A binder for this site on the electron transfer flavoprotein small subunit from Paenibacillus had to deal with mixed chemistry: exposed arginines, a lysine and a glutamate lay beside aliphatic side chains and open stretches of backbone. Nothing here was measured, and every structure and outcome is a computed prediction.

Target sequence: MCVPRISSRCSLRCEAFLDSVKVAKGGIGMRIAVCVKQVNLPREGAALNPADRFALEEALRIRDAQGGEVTVVSMGADPAARVLRSCIALGADEGLLLSDKTFAGGDTMATATVLAQGLMEKIKPLLVICGSHSVDGETGQVGPALADKLDYPHTTHVSEILRLDEQCIRCRRITEDGEEIVELLLPALITVHHGMNQPRMATVKGILRANQSGIRRLNAADLKLMPGSCGLAGSPTRVTRTVQAVASMHNPFEVGGDDMEGQIEAVVALLLRQNQIDERKQPLHS

Starting minibinder, 66 residues: MEMSKREKLLKLKEEYIKTGNSSEAKEFIVDLLPENEDNDISREEIEAKITDAVVLDTIYQLLAFL

Structure prediction before any mutation:
């Protein structure tokens, strides 16, 4: 129903919407899921993908203003639990790790399948927020693929949330030609533009709480996933052939890309700092 | 010559992994955590809560934004 670009208003719906807002004034109880990705940095090891900090910060701001819960979700191996714990230190309420050997080596669609199942089985979020980029991937396409698996309306490169209630979200987004305003019916998924906000630092109390927090783990059986619906579905023996060589150029599951990941991380971090400084003045298509 | 907080944490993480000795890492973490935050947690309470079981995780949490 919500179409990209410009939403129309309806007078009859405006009155119903006003009554709904009055009833929900004291606490919407918004269930927000943030998908975060582990990246591997030289010397540091497992780290939060920098672009995902903006997604997390926006979710935390919504919760702080309107109530609700923020759950961070990641598909990965055990080191990703530390990434989720870092998000709890920043203020997330809970971390959910989707981990199974059969998830390894999957492409974007396989990853989206796992994430969608975890979200629907354990959270049923009204809003899913994702970052737009990954330092160890070329583009962040998990968000749109995930929205398709969830059957959620979605939009991308959101630079500002203009309005949010139980029924819809109105967003400003950056496009090649400037900006546009999009309104989506909830439940929905958005990807955020890097630099849409100023991510918070962890507090002493947040770090101590995170150290005491458990990370909930689910495997393929817990998620009721069919064999072959995730990971390198089919034969592992094909991993040793030319198909694997092409896939490994764009797949971060292999350890051998650490030096390249470090260089990409530095470039992305530099770009994020530059965009934060001049975000309002940059004529990116604003 | 001053090392950045991030570089010092990385060095302490590497030394802890190599030797299993967490003493220097714990001391640096307790000093690094801001004492002037608006919180009521004493240095002694921070020291008690940064145990061997969590020192590595605490380093990773600090590295996430340093």
């Amino acid at each position: 129903m919500c179409v990209p670009r410009i939403s129309s208003r309806c007078s009859l719906r405006c009155e119903a919407f006003l009554d709904s807002v009055k009833v929900a004034k004291g606490g919407i109880g918004m269930r927000i899921a943030v998908c975060v990705k582990q990246v591997n940095l030289p010397r540091e090891g497992a780290a939060l993908n920098p672009a995902d900090r903006f997604a997390l910060e926006e979710a935390l701001r919504i919760r702080d203003a309107q109530g609700g819960e923020v759950t961070v979700v990641s598909m990965g191996a055990d080191p990703a639990a530390r990434v989720l714990r870092s998000c709890i230190a920043l203020g997330a309420d809970e971390g959910l790790l989707l981990s199974d050997k059969t998830f390894a080596g999957g492409d974007t669609m396989a990853t989206a399948t796992v994430l969608a199942q975890g979200l629907m089985e354990k959270i049923k979020p009204l809003l899913v927020i994702c970052g737009s980029h990954s330092v160890d991937g070329e583009t962040g396409q998990v968000g749109p693929a995930l929205a398709d698996k969830l059957d959620y309306p979605h939009t991308t490169h959101v630079s500002e949330i203009l309005r949010l209630d139980e029924q819809c979200i109105r967003c400003r987004r950056i496009t090649e030609d400037g900006e546009e305003i999009v309104e989506l019916l909830l439940p929905a998924l958005i990807t955020v533009h890097h630099g849409m906000n100023q991510p918070r630092m962890a507090t002493v109390k947040g770090i101590l709480r995170a150290n005491q927090s458990g990370i909930r783990r689910l495997n393929a059986a817990d998620l009721k996933l069919m064999p072959g619906s995730c990971g390198l579905a089919g034969s592992p023996t094909r991993v040793t052939r030319t198909v694997q060589a092409v896939a490994s150029m764009h797949n971060p599951f292999e350890v051998g890309g650490d030096d390249m990941e470090g260089q990409i991380e530095a470039v992305v971090a530099l770009l994020l700092r530059q965009n934060q400084i001049d975000e309002r003045k940059q004529p990116l298509h604003s | 010559m001053e090392m950045s907080k991030r570089e010092k944490l990385l060095k302490l993480k590497e030394e802890y992994i190599k030797t299993g000795n967490s003493s220097e890492a714990k001391e640096f973490i307790v000093d690094l955590l801001p004492e002037n935050e608006d919180n009521d947690i004493s240095r002694e309470e921070i020291e008690a809560k940064i145990t061997d079981a969590v020192v590595l995780d605490t380093i990773y949490q600090l590295l996430a934004f340093l």

In the starting model, binder helix 1 met the target's Arg43 and Glu44, while helices 2 and 3 and the loop between them faced its Val204, Lys205 and Leu208. Helix 4 reached from the target's Arg82 and Arg85 to its Met201, Ala202 and Asn211. Each round made substitutions in the parent, meaning the best design up to that point.

Round 1 changed isoleucine 50 to valine, and binding was predicted to be poorer. This binder loop residue had grazed the target's Leu208 and Asn211, whereas the shorter valine reached only Leu208. The pose also shifted, so the isoleucine may have helped to position the binder despite its light contact. The starting design remained the parent.

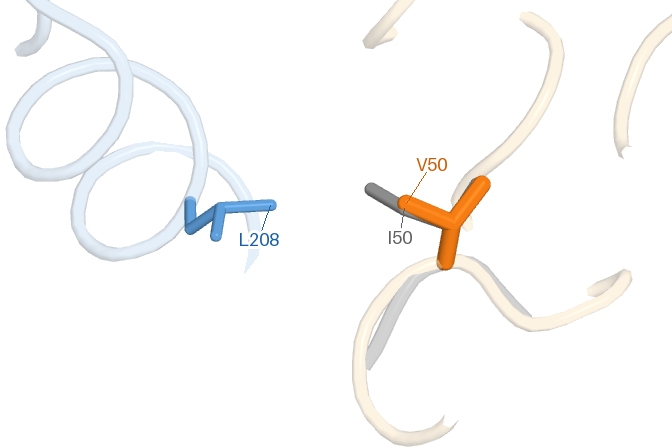
Isoleucine 50 to valine near target Leu208, with the old binder overlaid on the new pose, the old side chain gray, the new one orange and the target blue. Only one of the repeated predictions is pictured each time, with dashes for its possible hydrogen bonds; some don't hold up in repeat predictions, and the text doesn't count them.

Round 2 combined glutamate 7 to lysine, aspartate 40 to alanine and isoleucine 41 to valine, and against the parent it ranked far lower for predicted binding. Binder Glu7 and Asp40 had formed salt bridges with target Arg43 and Lys205 respectively, and Ile41 had rested against that lysine. The variant could not be placed reliably. Losing two acids opposite positive charges was a plausible cause, although no single substitution could be blamed, and none was kept.

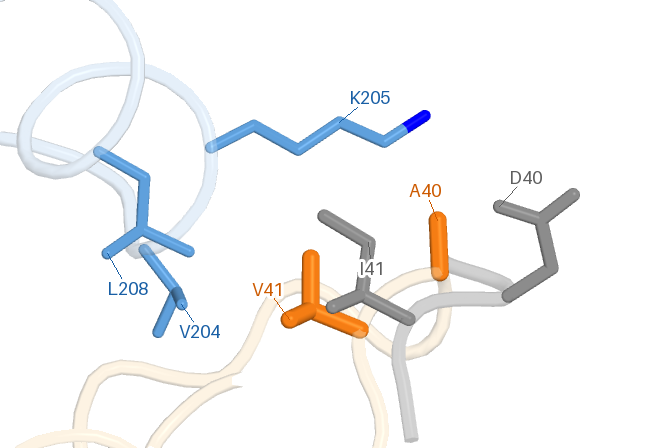
Isoleucine 41 to valine and aspartate 40 to alanine, with target Val204, Lys205 and Leu208.

In round 3, proline 34 to methionine produced tighter predicted binding than the parent. The proline, in helix 2, had only brushed target Val204, and methionine made no lasting contact with the target, so contacts did not explain the gain. Removing a proline may have steadied the helix. Met34 was carried forward.

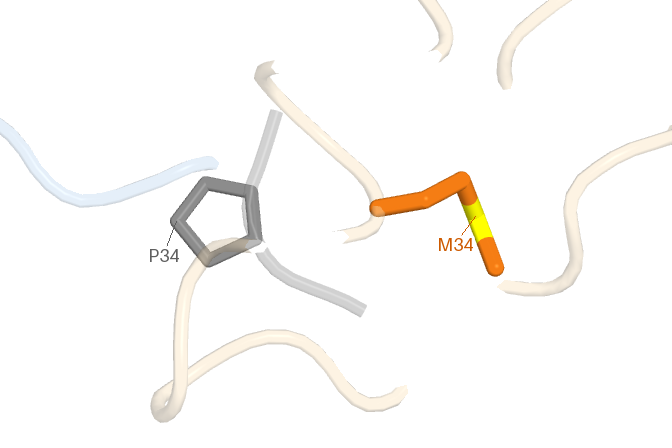
Proline 34 to methionine, with the old binder overlaid on the new pose.

With alanine 64 to methionine in round 4, binding was expected to be better. This helix 4 position kept its backbone hydrogen bond to target Arg53, and the longer side chain now lay against the target's Ser86 and Leu90. A flexible, nonpolar chain probably filled space that alanine had left empty. This variant became the parent.

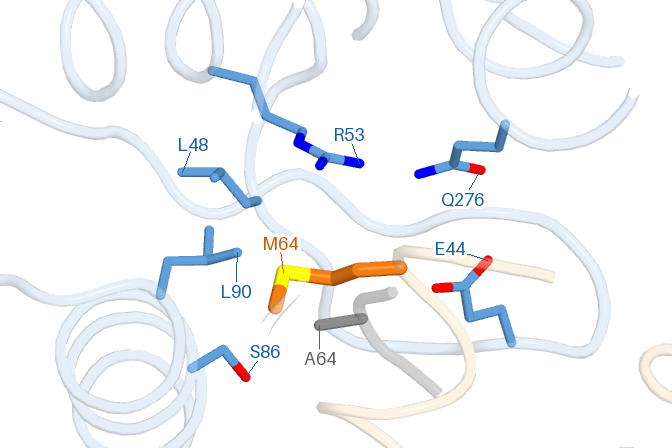
Alanine 64 to methionine, with target residues including Arg53, Ser86 and Leu90.

Round 5 brought together asparagine 36 to tyrosine, leucine 56 to glutamine and threonine 58 to asparagine, and ranked far below the parent for computed binding. In the parent, loop residue Asn36 had touched target Val204, while on helix 4 Leu56 had skimmed target Arg82 and Thr58 had hydrogen-bonded to target Asn211. No dependable model of the complex emerged. Crowding by the ring, a destabilized helix or a lost hydrogen bond could each have contributed, and the set was discarded.

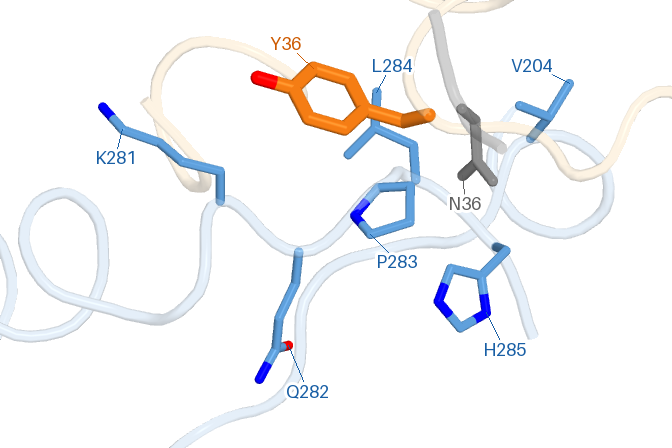
Asparagine 36 to tyrosine, with the variant overlaid on the earlier pose beside target Val204 and Lys281 through His285.

In round 6, lysine 13 to arginine gave looser modelled binding. Arginine preserved the hydrogen bonds from helix 1 to the backbone of target Arg43 and Glu44, and added packing against Glu44. However, binder Glu7 lost its salt bridge, Leu63 its contact with target Glu44, and Met64 its hydrogen bond to target Arg53. Accommodating the broader guanidinium group seemed to cost more than it returned, so the parent stood.

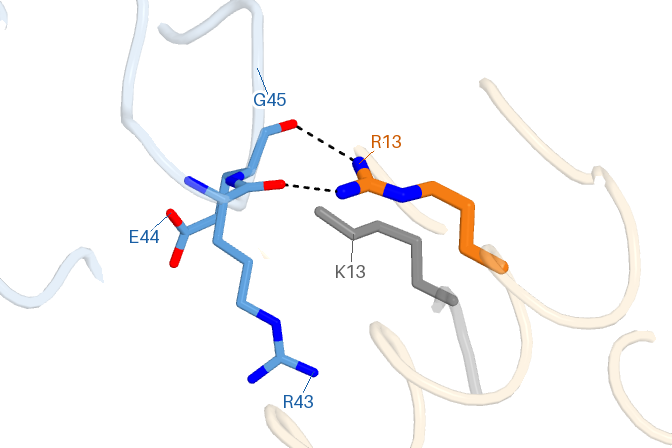
Lysine 13 to arginine, with target Arg43, Glu44 and Gly45.

Round 7 changed aspartate 57 to asparagine, and binding was predicted to be comparable. The neutral amide on helix 4 gave up salt bridges to target Arg82 and Arg85 but stayed against Arg85, while binder Tyr60 gained a hydrogen bond to Arg82. That bond may have compensated, or the bridges may have been worth little in competition with water. Asp57 was retained.

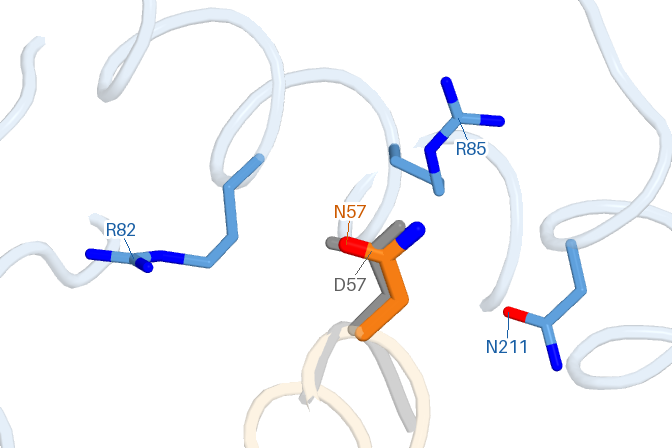
Aspartate 57 to asparagine, with target Arg82, Arg85 and Asn211.

Round 8 introduced leucine 33 to tyrosine, aspartate 40 to serine and leucine 62 to threonine, and the variant ranked far lower than the parent for predicted binding. Tyr33 on helix 2 reached target Ile207 as well as Val204, and Thr62, like the leucine, only grazed Ile207. Ser40 could not maintain the salt bridge to target Lys205. The pose moved, binder Asn36 and Asn39 left Val204, and Met64 lost its backbone hydrogen bond. A loosened loop may have been responsible, but the three effects were inseparable, and all were rejected.

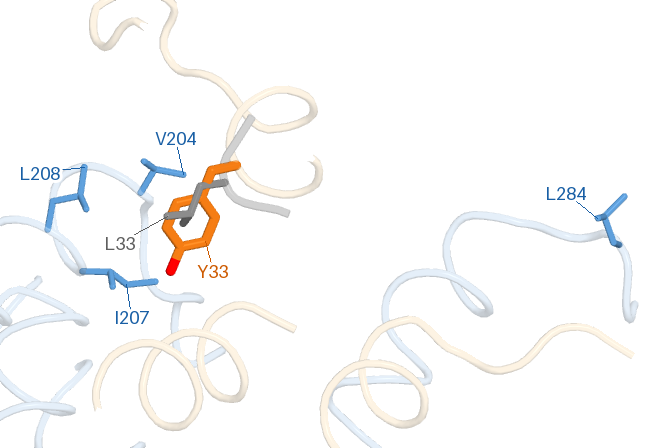
Leucine 33 to tyrosine, with target Val204, Ile207, Leu208 and Leu284.

In round 9, phenylalanine 65 to asparagine produced tighter computed binding. Near the end of helix 4, the ring had lain against the target's Leu90, Met201 and Ala202. Asparagine gave up Leu90, kept the other two and hydrogen-bonded to the Ala202 backbone, while binder Leu62 settled against target Ile207. The accessible backbone apparently suited a small amide better than an aromatic ring. Asn65 joined the parent.

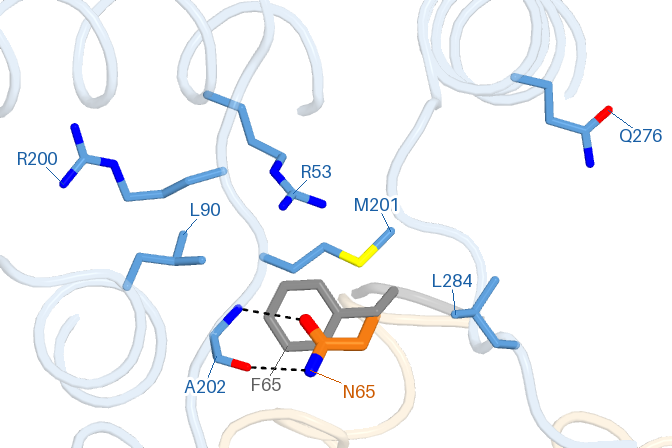
Phenylalanine 65 to asparagine, with target residues including Leu90, Met201 and Ala202.

With leucine 10 to tyrosine, asparagine 36 to isoleucine and glutamate 37 to glycine in round 10, binding was expected to be about the same. Tyr10 still covered target Arg43 and Glu44, Ile36 still met target Val204, and binder position 37 had no persistent contact before or after. Elsewhere, the binder gained some packing around Val204 but lost contacts that included the Asp40 salt bridge. These shifts may have cancelled out, and the parent was unchanged.

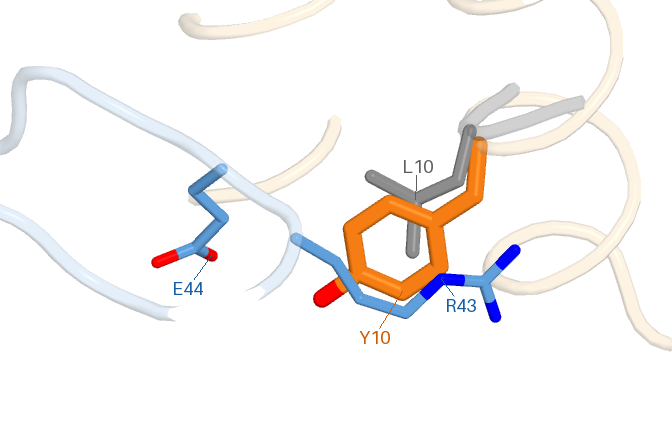
Leucine 10 to tyrosine, with target Arg43 and Glu44.

Round 11, leucine 10 to isoleucine, ranked level with the parent for predicted binding. The branched isomer stayed against target Arg43 but no longer packed against Glu44. Together with the tyrosine result, this suggested that exact shape mattered little at this helix 1 position. Leu10 stayed.

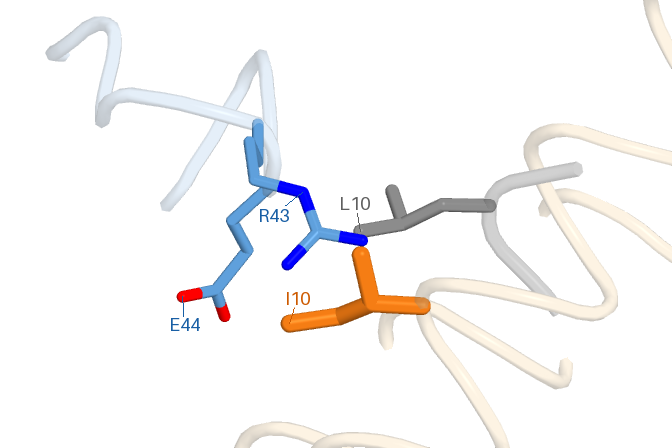
Leucine 10 to isoleucine, with target Arg43 and Glu44.

In round 12, lysine 13 to glutamine, asparagine 36 to serine and glutamine 61 to methionine together produced tighter modelled binding. Gln13 kept the hydrogen bond to the backbone of target Arg43 but not Glu44, and Ser36 drew back from target Val204. On helix 4, Met61 gave up a hydrogen bond to target Asn211, retained contact with Ser86, Ala89 and Ile207, and added Arg85 and Ala210. Broader nonpolar packing was a reasonable explanation, although Met61 was never tested alone. All three were carried forward.

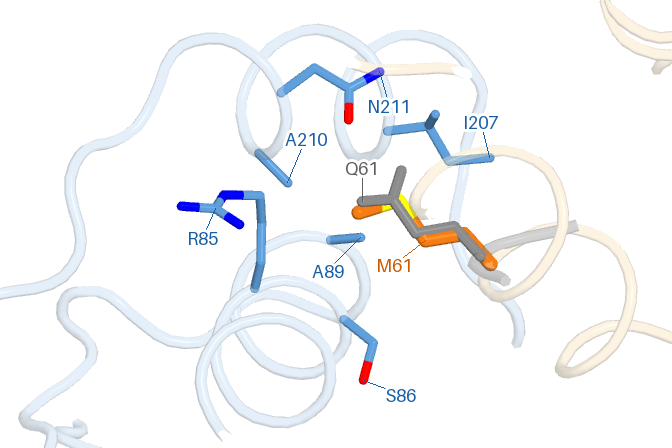
Glutamine 61 to methionine, with target Arg85, Ser86, Ala89, Ile207, Ala210 and Asn211.

Round 13 changed leucine 33 to isoleucine, aspartate 40 to asparagine and leucine 63 to alanine, and binding was predicted to be far poorer. Ile33 still met target Val204, but Asn40 lost the bridge to target Lys205 and Ala63 lost a faint contact with target Glu44. Binder Asp38 and Ile41 also let go of the target's Thr203 to Lys205 stretch. This pointed to release of the loop without proving which substitution caused it. The parent was retained.

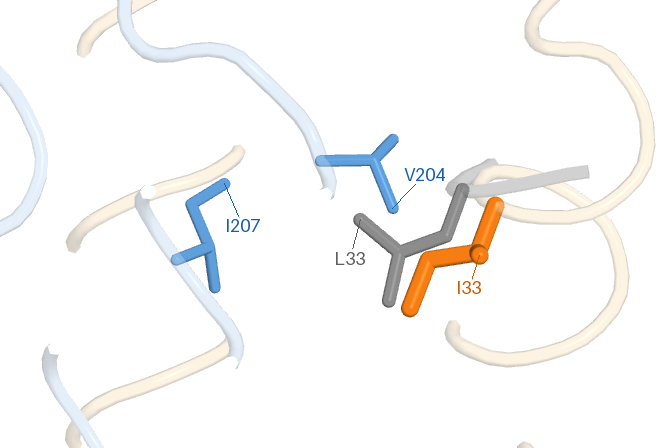
Leucine 33 to isoleucine, with target Val204 and Ile207.

Round 14, methionine 64 to phenylalanine, ranked below the parent for computed binding. The ring kept the packing and backbone hydrogen bond at target Arg53 and reached target Leu48, but it left Ser86 and Leu90. Alanine had lacked those same contacts, suggesting that methionine's advantage lay in reaching that patch. Met64 was kept.

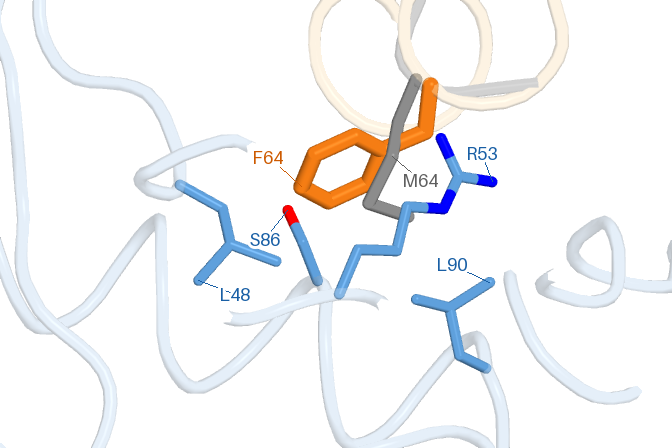
Methionine 64 to phenylalanine, with the old binder overlaid on the new pose near target Leu48, Arg53, Ser86 and Leu90.

The best design was the one from round 12, which carried Gln13, Met34, Ser36, Met61, Met64 and Asn65. It ranked far above the start for predicted binding, and its interface was modelled with confidence.

Final sequence: MEMSKREKLLKLQEEYIKTGNSSEAKEFIVDLLMESEDNDISREEIEAKITDAVVLDTIYMLLMNL

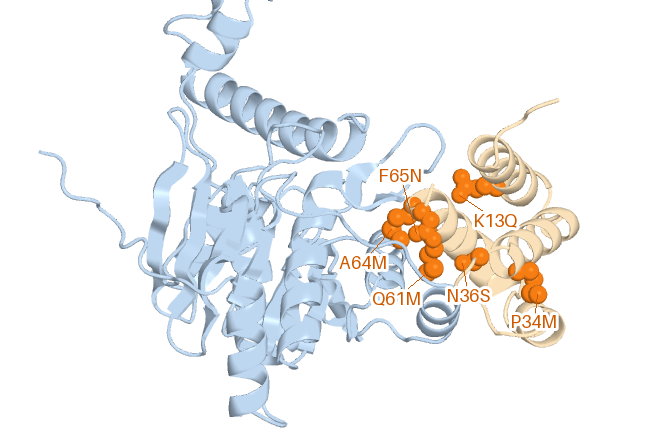
The whole final complex, with the target pale blue, the binder pale orange and side chains that differ from the start shown as orange spheres.

For this target, the predictions favored a helix 4 with flexible, nonpolar side chains facing the target's Ser86, Ala89, Leu90 and Ile207: methionine at binder position 64 and, less certainly, at 61. They also favored a small amide at 65 that could bond to the backbone of target Ala202. Phenylalanine was the poorer choice at both 64 and 65, while the charge at 57 appeared dispensable. On helix 1, the best design kept Glu7 and Glu14 opposite target Arg43 and Arg6 opposite target Glu44, though none was tested alone. Position 10 tolerated other bulky residues, but the predictions argued against arginine at 13 and, further along the binder, proline at 34 and valine at 50.

The models also favored keeping the binder loop, with Asp38, Asp40 and Ile41, seated on the target's Thr203 to Lys205. Every variant that replaced Asp40 was predicted to bind far worse, although each carried other substitutions and round 10 lost its salt bridge without a net penalty. The safest reading was to retain an acid at 40 and avoid changes that pull the whole loop away from the target.